The binder covers a patch of 30S ribosomal protein S1 from unclassified Bacteroidota where strands, loops and short helices present hydrophobic side chains among charged ones.

Target sequence: MSKLTDAQKRYIEKLQPGQRATGVVKSFQDFGAFVSIGLISGLLHNKNIRWGRVEHPEHHLRLGQKIEIIILEVDKQNHRVSFGLKQLHQDPWEKFSLRHNSGDIISGTVLFKKPFGLIIQIVSGIEALLHVSELPEYNQSPNAIDHYHVDETYELKILELDKESKKLKVGFS

Starting minibinder, 83 residues: MSSAASRRSRREWIRKMVEAARHGPPERLRLFVAGAAYWLNDRAELREVLRELRALEPADREAIRRAASENDDFTADELAILR

Here is the predicted structure of the unmutated complex.
């Protein structure tokens, strides 16, 4: 990218962590999105986009999208700014882990199919693994996963829940 | 750092991989290896599992290493832990 002007450098030097701003999504990289807040752009890293997994930032953001962000860090030496989006929202694991335990029956919707299983959305920001070995058809068909489709909702049992690592594994009851 | 729940989950994954290595077609083992790699998204946790696999019988360990080598989610350094 081009060098920053003196005006841009002075703008960055006045920014403080904790400030909120409206940004515009300008571009994507594998590790995040660059967001403009006026004279300058900063990095909205994948880990700061949402509380759940981010495989690609463009799954959750669009070019030109206006978003409310918070400044997380200002590196005045290198004139770099880091933004957060998820920090403006509560971590869904806080309520989920208080309300649920292994053995509970919950509703989940298929987000993706992978060769090894289904990635299931339970609530926004909490995804679970349903491994192919937990499918009823697993022992009868090498193509058991083909009976399940993206966007379909199933009643599922929590098999393993680890709130420290925010990992959730489900199966059929 | 790993919790008691995390250690129990890792042992369960290892048990399933060993069962698949001994009793199923290689495709099933690859599915458990890929599932474990997804579940253990943290490279430090993954390396801990790989170190735990060193205690397995050599035939079981080698079957798992081969399945993992066919999975793009493992680095050469990680696979070397199983040698």
């Amino acid at each position: 990218m081009s060098k920053l002007t003196d005006a841009q450098k002075r703008y960055i030097e006045k920014l403080q962590p904790g400030q909120r701003a409206t940004g515009v999504v300008k571009s994507f990289q594998d590790f995040g999105a660059f967001v403009s807040i006026g004279l300058i752009s900063g990095l909205l890293h994948n880990k700061n986009i949402r509380w759940g997994r981010v495989e690609h930032p463009e799954h959750h953001l669009r070019l030109g999208q206006k978003i409310e962000i918070i400044i997380l860090e200002v590196d005045k030496q290198n004139h770099r700014v880091s933004f957060g989006l998820k920090q403006l929202h509560q971590d869904p694991w806080e309520k989920f882990s208080l309300r649920h335990n292994s053995g509970d029956i919950i509703s989940g919707t298929v987000l993706f199919k992978k060769p090894f299983g289904l990635i299931i959305q339970i609530v926004s920001g909490i995804e679970a693994l349903l491994h192919v070995s937990e499918l009823p058809e697993y022992n009868q068909s090498p193509n058991a996963i083909d009976h399940y489709h993206v966007d379909e909702t199933y009643e599922l049992k929590i098999l393993e829940l680890d709130k420290e690592s925010k990992k959730l594994k489900v199966g059929f009851s | 750092m790993s919790s008691a729940a995390s250690r129990r989950s890792r042992r369960e994954w290892i048990r399933k991989m060993v069962e698949a290595a001994r009793h199923g077609p290689p495709e099933r083992l690859r599915l458990f290896v890929a599932g474990a790699a997804y579940w253990l998204n943290d490279r430090a946790e993954l390396r801990e599992v790989l170190r735990e696999l060193r205690a397995l019988e050599p035939a079981d360990r080698e079957a798992i290493r081969r399945a993992a080598s066919e999975n793009d989610d493992f680095t050469a350094d990680e696979l070397a832990i199983l040698r």

The target's F116, I119 and L129 offer nonpolar surface, alongside H131 and the charged R53, E134, E160, K167 and K169. Every structure and change in binding here is computed, not measured. Each mutant is made from, and compared with, the best design so far, called the template.

Q: Binder Y38, in helix 2, hydrogen-bonds to target R53 and lies against R53, F116, I119 and L129. What does Y38->L do?

A: Predicted affinity falls sharply, and the binder cannot be placed reliably. Leucine is hydrophobic but probably cannot cover the surface that an aromatic ring spans.

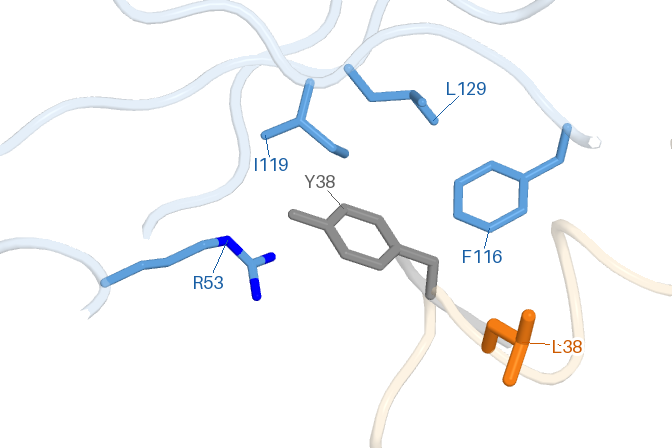
Y38->L, with the old side chain in gray, the new one in orange and target R53, F116, I119 and L129 in blue. These views use one predicted model apiece and draw its polar contacts as dashes; the text counts only contacts that most of the models share.

Q: Binder L31, in helix 2, touches target P115, F116 and V132, with a backbone hydrogen bond to H131. How does L31->Y fare?

A: It is predicted to bind more weakly. Its placement is uncertain, but tyrosine may be too bulky for this spot.

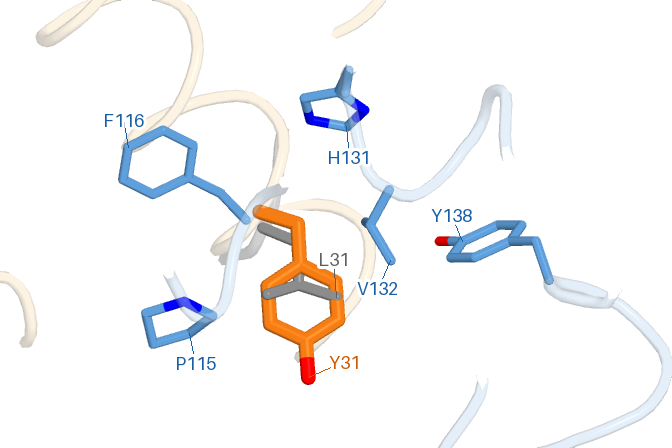
L31->Y beside target P115, F116, H131, V132 and Y138.

Q: In helix 2, binder R28 rests on target Y138, and binder G35 grazes target F116, L129 and H131. What about R28->Y with G35->K?

A: The pair is predicted to be strongly deleterious, leaving no dependable binding mode. Lysine may not fit where glycine lies near the target, though the two effects cannot be separated.

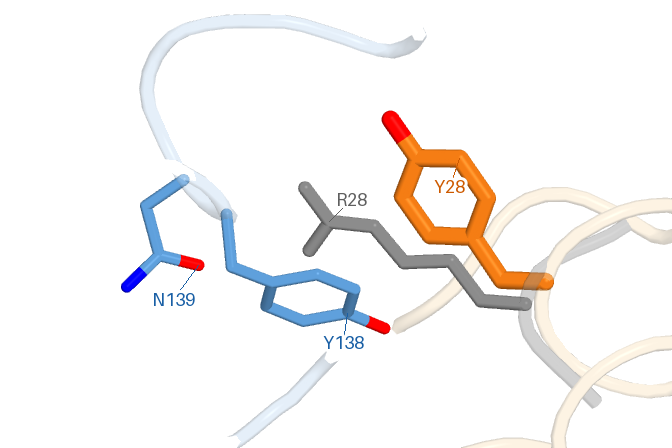
R28->Y, overlaid on the earlier design's pose, near target Y138 and N139.

Q: Binder A5, in helix 1, touches target D162. What if A5->K joins R28->F, which replaces the arginine against target Y138?

A: This mutant is much less likely to bind, by the model. Its contacts are unresolved, and either mutation could be responsible.

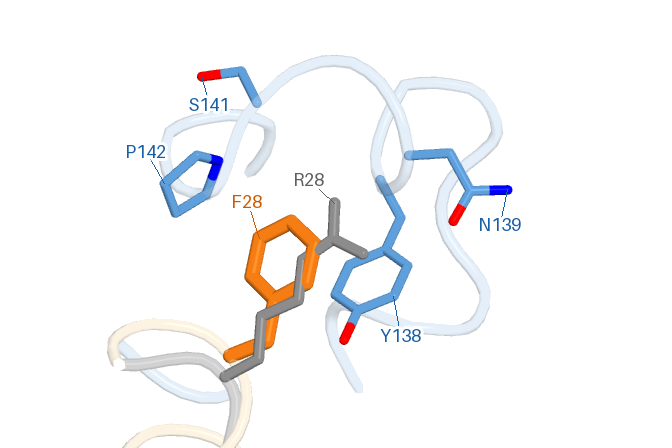
R28->F with target Y138, N139, S141 and P142.

Q: What happens when L31->A shortens the binder side chain that meets target P115, F116 and V132?

A: Predicted affinity rises, and this mutant becomes the template. A31 keeps the contact with target F116 and the backbone bond to H131, but loses P115 and V132. These contacts do not explain the gain.

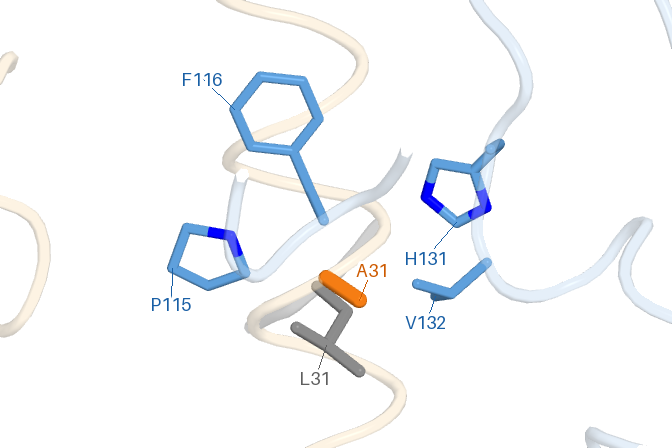
L31->A beside target P115, F116, H131 and V132.

Q: Binder G35 skims target F116, L129 and H131, while E45, in binder helix 3, forms a salt bridge with target K167. What comes of G35->N with E45->A?

A: The mutant is predicted to bind far more weakly, and no trustworthy complex emerges. Crowding at position 35, removal of the charge pair, or both could account for it.

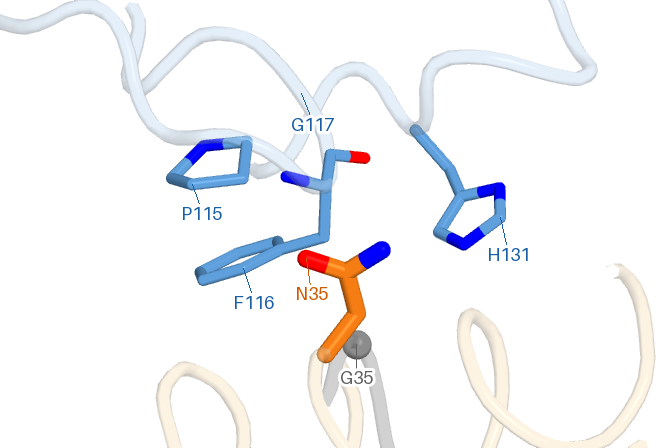
G35->N, overlaid on the earlier design's pose, with target P115, F116, G117 and H131.

Q: Binder A5 now only brushes target D162, as binder G35 does target F116, L129 and H131. How do A5->F and G35->A do together?

A: Predicted affinity drops steeply, with no reliable placement. Even a methyl group may be too much at position 35, but the phenylalanine could also be at fault.

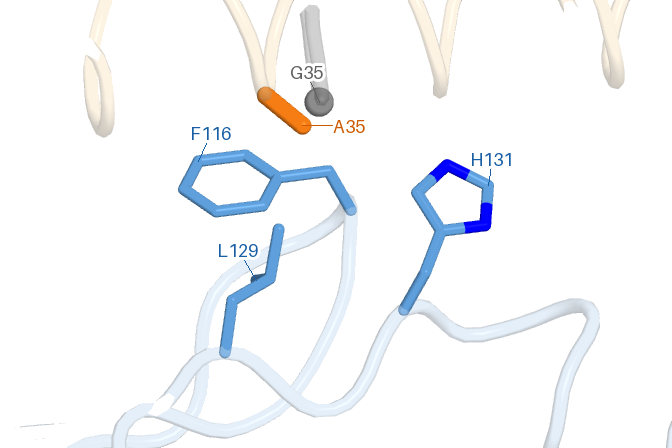
G35->A facing target F116, L129 and H131.

Q: Binder F32, in helix 2, sits against target H131 and S133. What is the effect of F32->H?

A: It is predicted to be strongly deleterious. H32 keeps only the H131 contact. Elsewhere, binder S3 gains a hydrogen bond to target D162, and binder K16 comes near the like-charged target K169. Reduced packing and repulsion may contribute in this template.

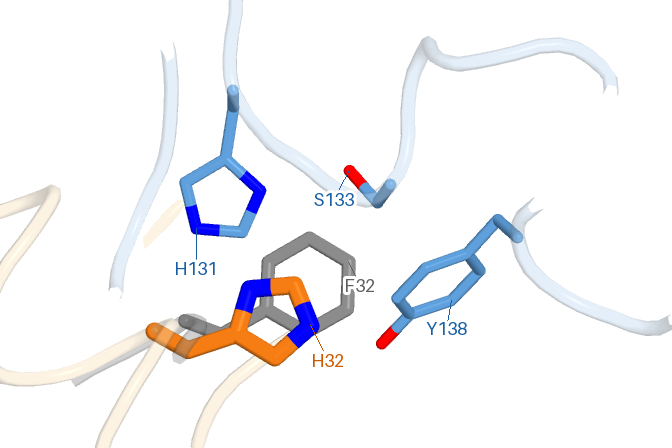
F32->H with target H131, S133 and Y138.

Q: Binder N41, in a loop, leans on target R53. What does N41->F bring?

A: Binding becomes much less likely, by the model, and the binder's position is uncertain. The loop may need a small polar residue here.

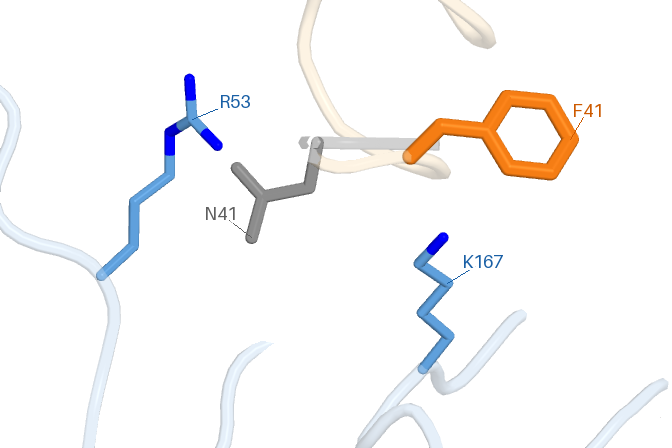
N41->F near target R53 and K167.

Q: Binder E12, in helix 1, has no consistent target contact. What does the charge reversal E12->R do?

A: It is predicted to be neutral, and the template stands. R12 lies against target E160 and forms a salt bridge with it, perhaps gaining little because water competes for both charges.

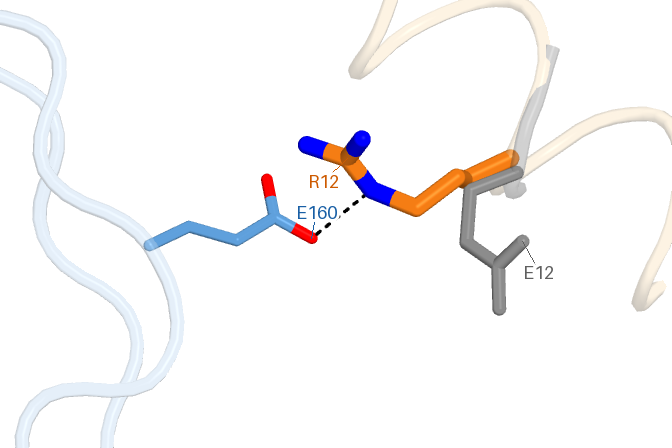
E12->R beside target E160.

Q: Binder G35 lightly touches target F116, L129 and H131. How does G35->T fare on its own?

A: Predicted affinity falls a long way, and no convincing complex is found. Every mutant replacing this glycine fares similarly, suggesting that helix 2 approaches the target too closely to admit a side chain.

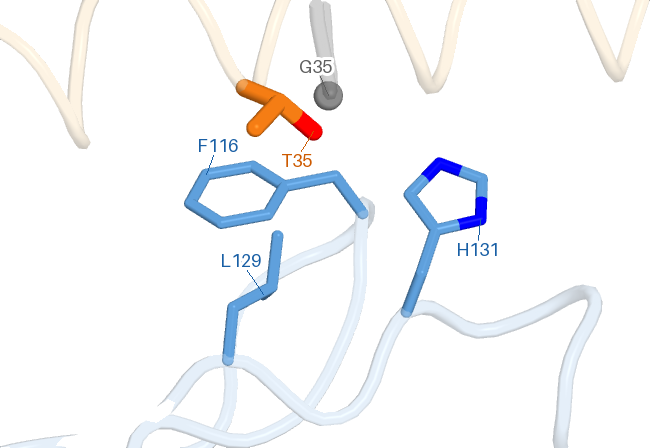
G35->T facing target F116, L129 and H131.

Q: Binder Y38 covers target R53, F116, I119 and L129, with a backbone hydrogen bond to R53. What about Y38->E?

A: The mutant is predicted to bind much more weakly and has no dependable pose. Glutamate could in principle pair with R53, but probably suits the hydrophobic neighbours poorly.

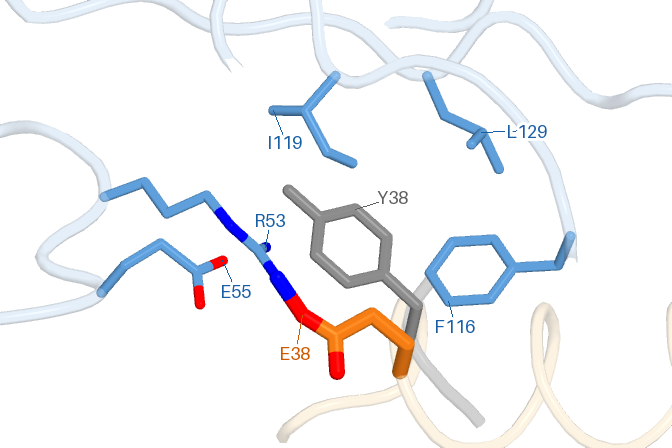
Y38->E among target R53, E55, F116, I119 and L129.

Q: Binder W39, in helix 2, contacts target L129, K167, L168 and K169, with a backbone hydrogen bond to K167. What follows from W39->K?

A: The mutation is predicted to be highly deleterious, and the new contacts are unclear. It likely gives up broad packing while bringing a positive charge near the target's lysines.

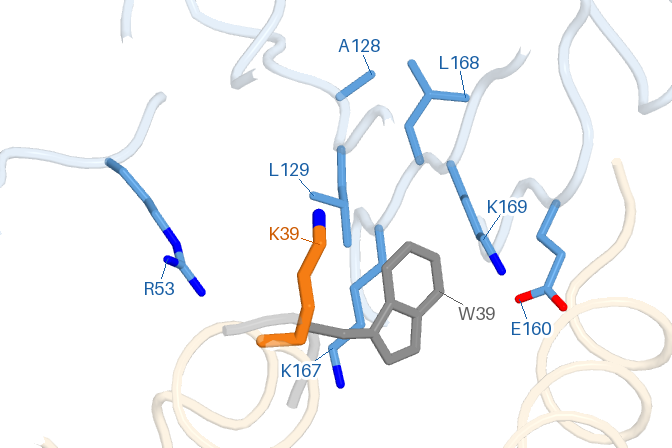
W39->K, overlaid on the earlier design's pose, with target residues including L129, K167, L168 and K169.

Q: Binder F32 touches target H131 and S133, and binder L40, in a loop, makes a backbone hydrogen bond to target K167. What does F32->H do together with L40->Y?

A: The pair is predicted to be beneficial, and both mutations join A31 in the template. H32 touches H131, while Y40 only grazes K167, without the backbone bond. Since F32->H alone is predicted to harm the same template, L40->Y makes the difference when H32 is present. The contacts do not show why.

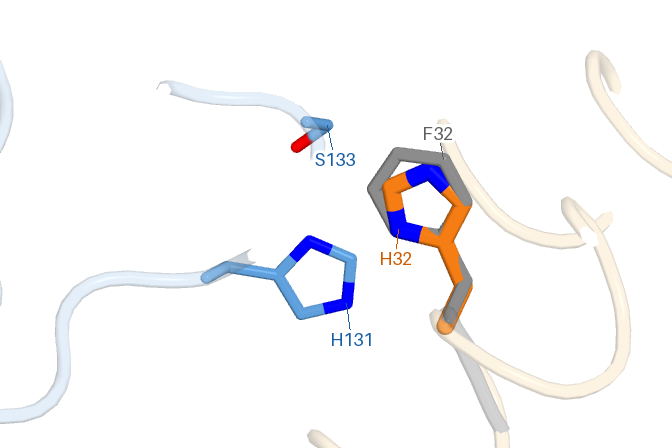
F32->H beside target H131 and S133.

Q: Binder N41 still rests on target R53. How does N41->L turn out?

A: Predicted affinity falls markedly, although L41 still touches R53. With phenylalanine also disfavored, asparagine's polarity or its effect on loop shape may matter more than the contact itself.

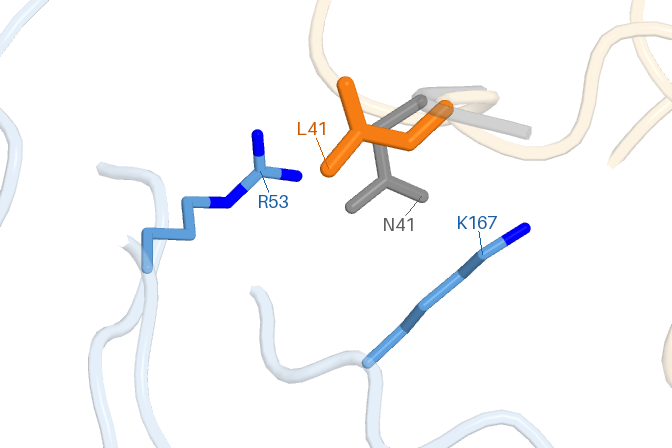
N41->L near target R53 and K167.

Q: What if Y38->W enlarges the binder ring lying on target R53, F116, I119 and L129?

A: Predicted binding is about unchanged, so Y38 stays. W38 keeps those contacts and the backbone bond to R53, while binder W39 trades its backbone bond with target K167 for one with R53. Set against leucine and glutamate, this suggests that a broad aromatic face is what counts.

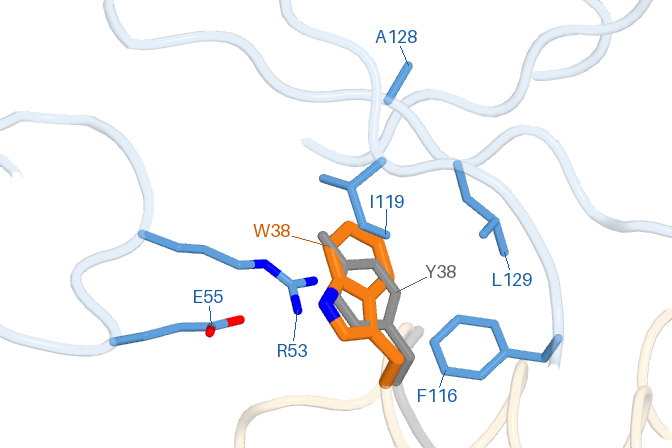
Y38->W among target R53, E55, F116, I119, A128 and L129.

Q: Binder A31 touches target F116 and has a backbone bond to H131. What does the reversion A31->L do?

A: The mutant is predicted to bind more tightly and becomes the template. L31 keeps both contacts and reaches target V132, plausibly adding hydrophobic packing. The preference at position 31 has thus reversed, apparently because binder H32 and Y40 are now present.

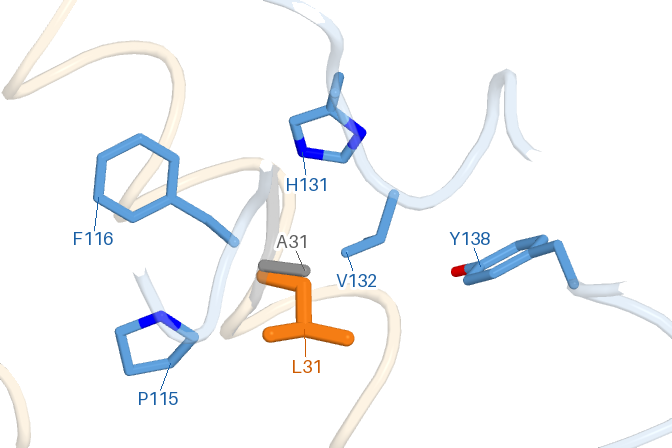
A31->L beside target P115, F116, H131, V132 and Y138.

Q: Binder E12 now just reaches target E160. What does E12->F change?

A: The mutant is far less likely to bind, by the model. F12 rests on target K169 and binder S9 gains a backbone bond to target E160, but binder K16 loses its salt bridge with target E134. That loss may outweigh the new contacts.

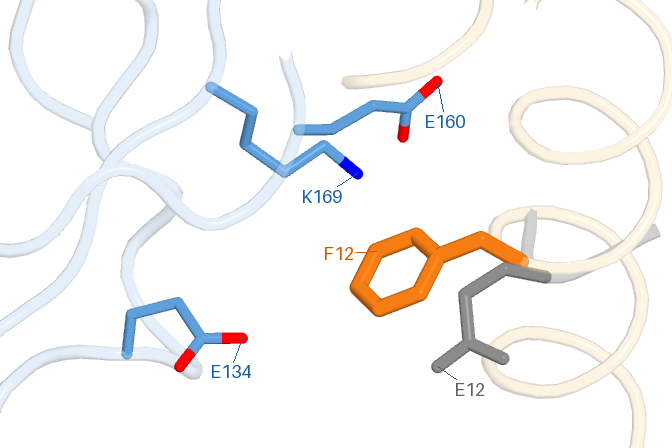
E12->F with target E134, E160 and K169.

The best design overall is the template left by A31->L. It differs from the start only by F32->H and L40->Y, and is predicted to bind much more tightly.

Final sequence: MSSAASRRSRREWIRKMVEAARHGPPERLRLHVAGAAYWYNDRAELREVLRELRALEPADREAIRRAASENDDFTADELAILR

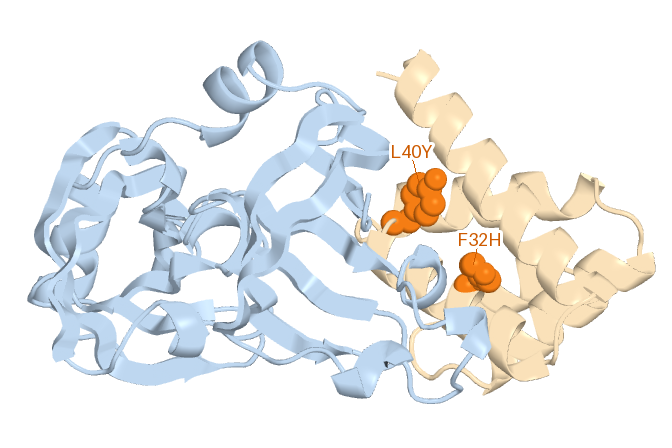
The final complex, with the target in pale blue, the binder in pale orange and the side chains changed from the start as orange spheres.

Against this target, the predictions favor an interface carried by binder helix 2. They favor tyrosine or tryptophan at 38 over target R53, F116 and I119, tryptophan at 39 against target L129 and K167 to K169, and glycine at 35. Histidine at binder position 32 is favored together with tyrosine at 40, and in that setting leucine is preferred to alanine at 31.

Around this core, the best model keeps binder N41 on target R53, binder R28 on target Y138, and salt bridges from binder K16 and E45 to target E134 and K167, respectively. Binder W13 lies on target L129, H131 and K169, though no mutant tests it. The predictions argue against a side chain at binder position 35, leucine or glutamate at 38, lysine at 39, tyrosine at 31, bulky hydrophobic residues at 41 and phenylalanine at 12.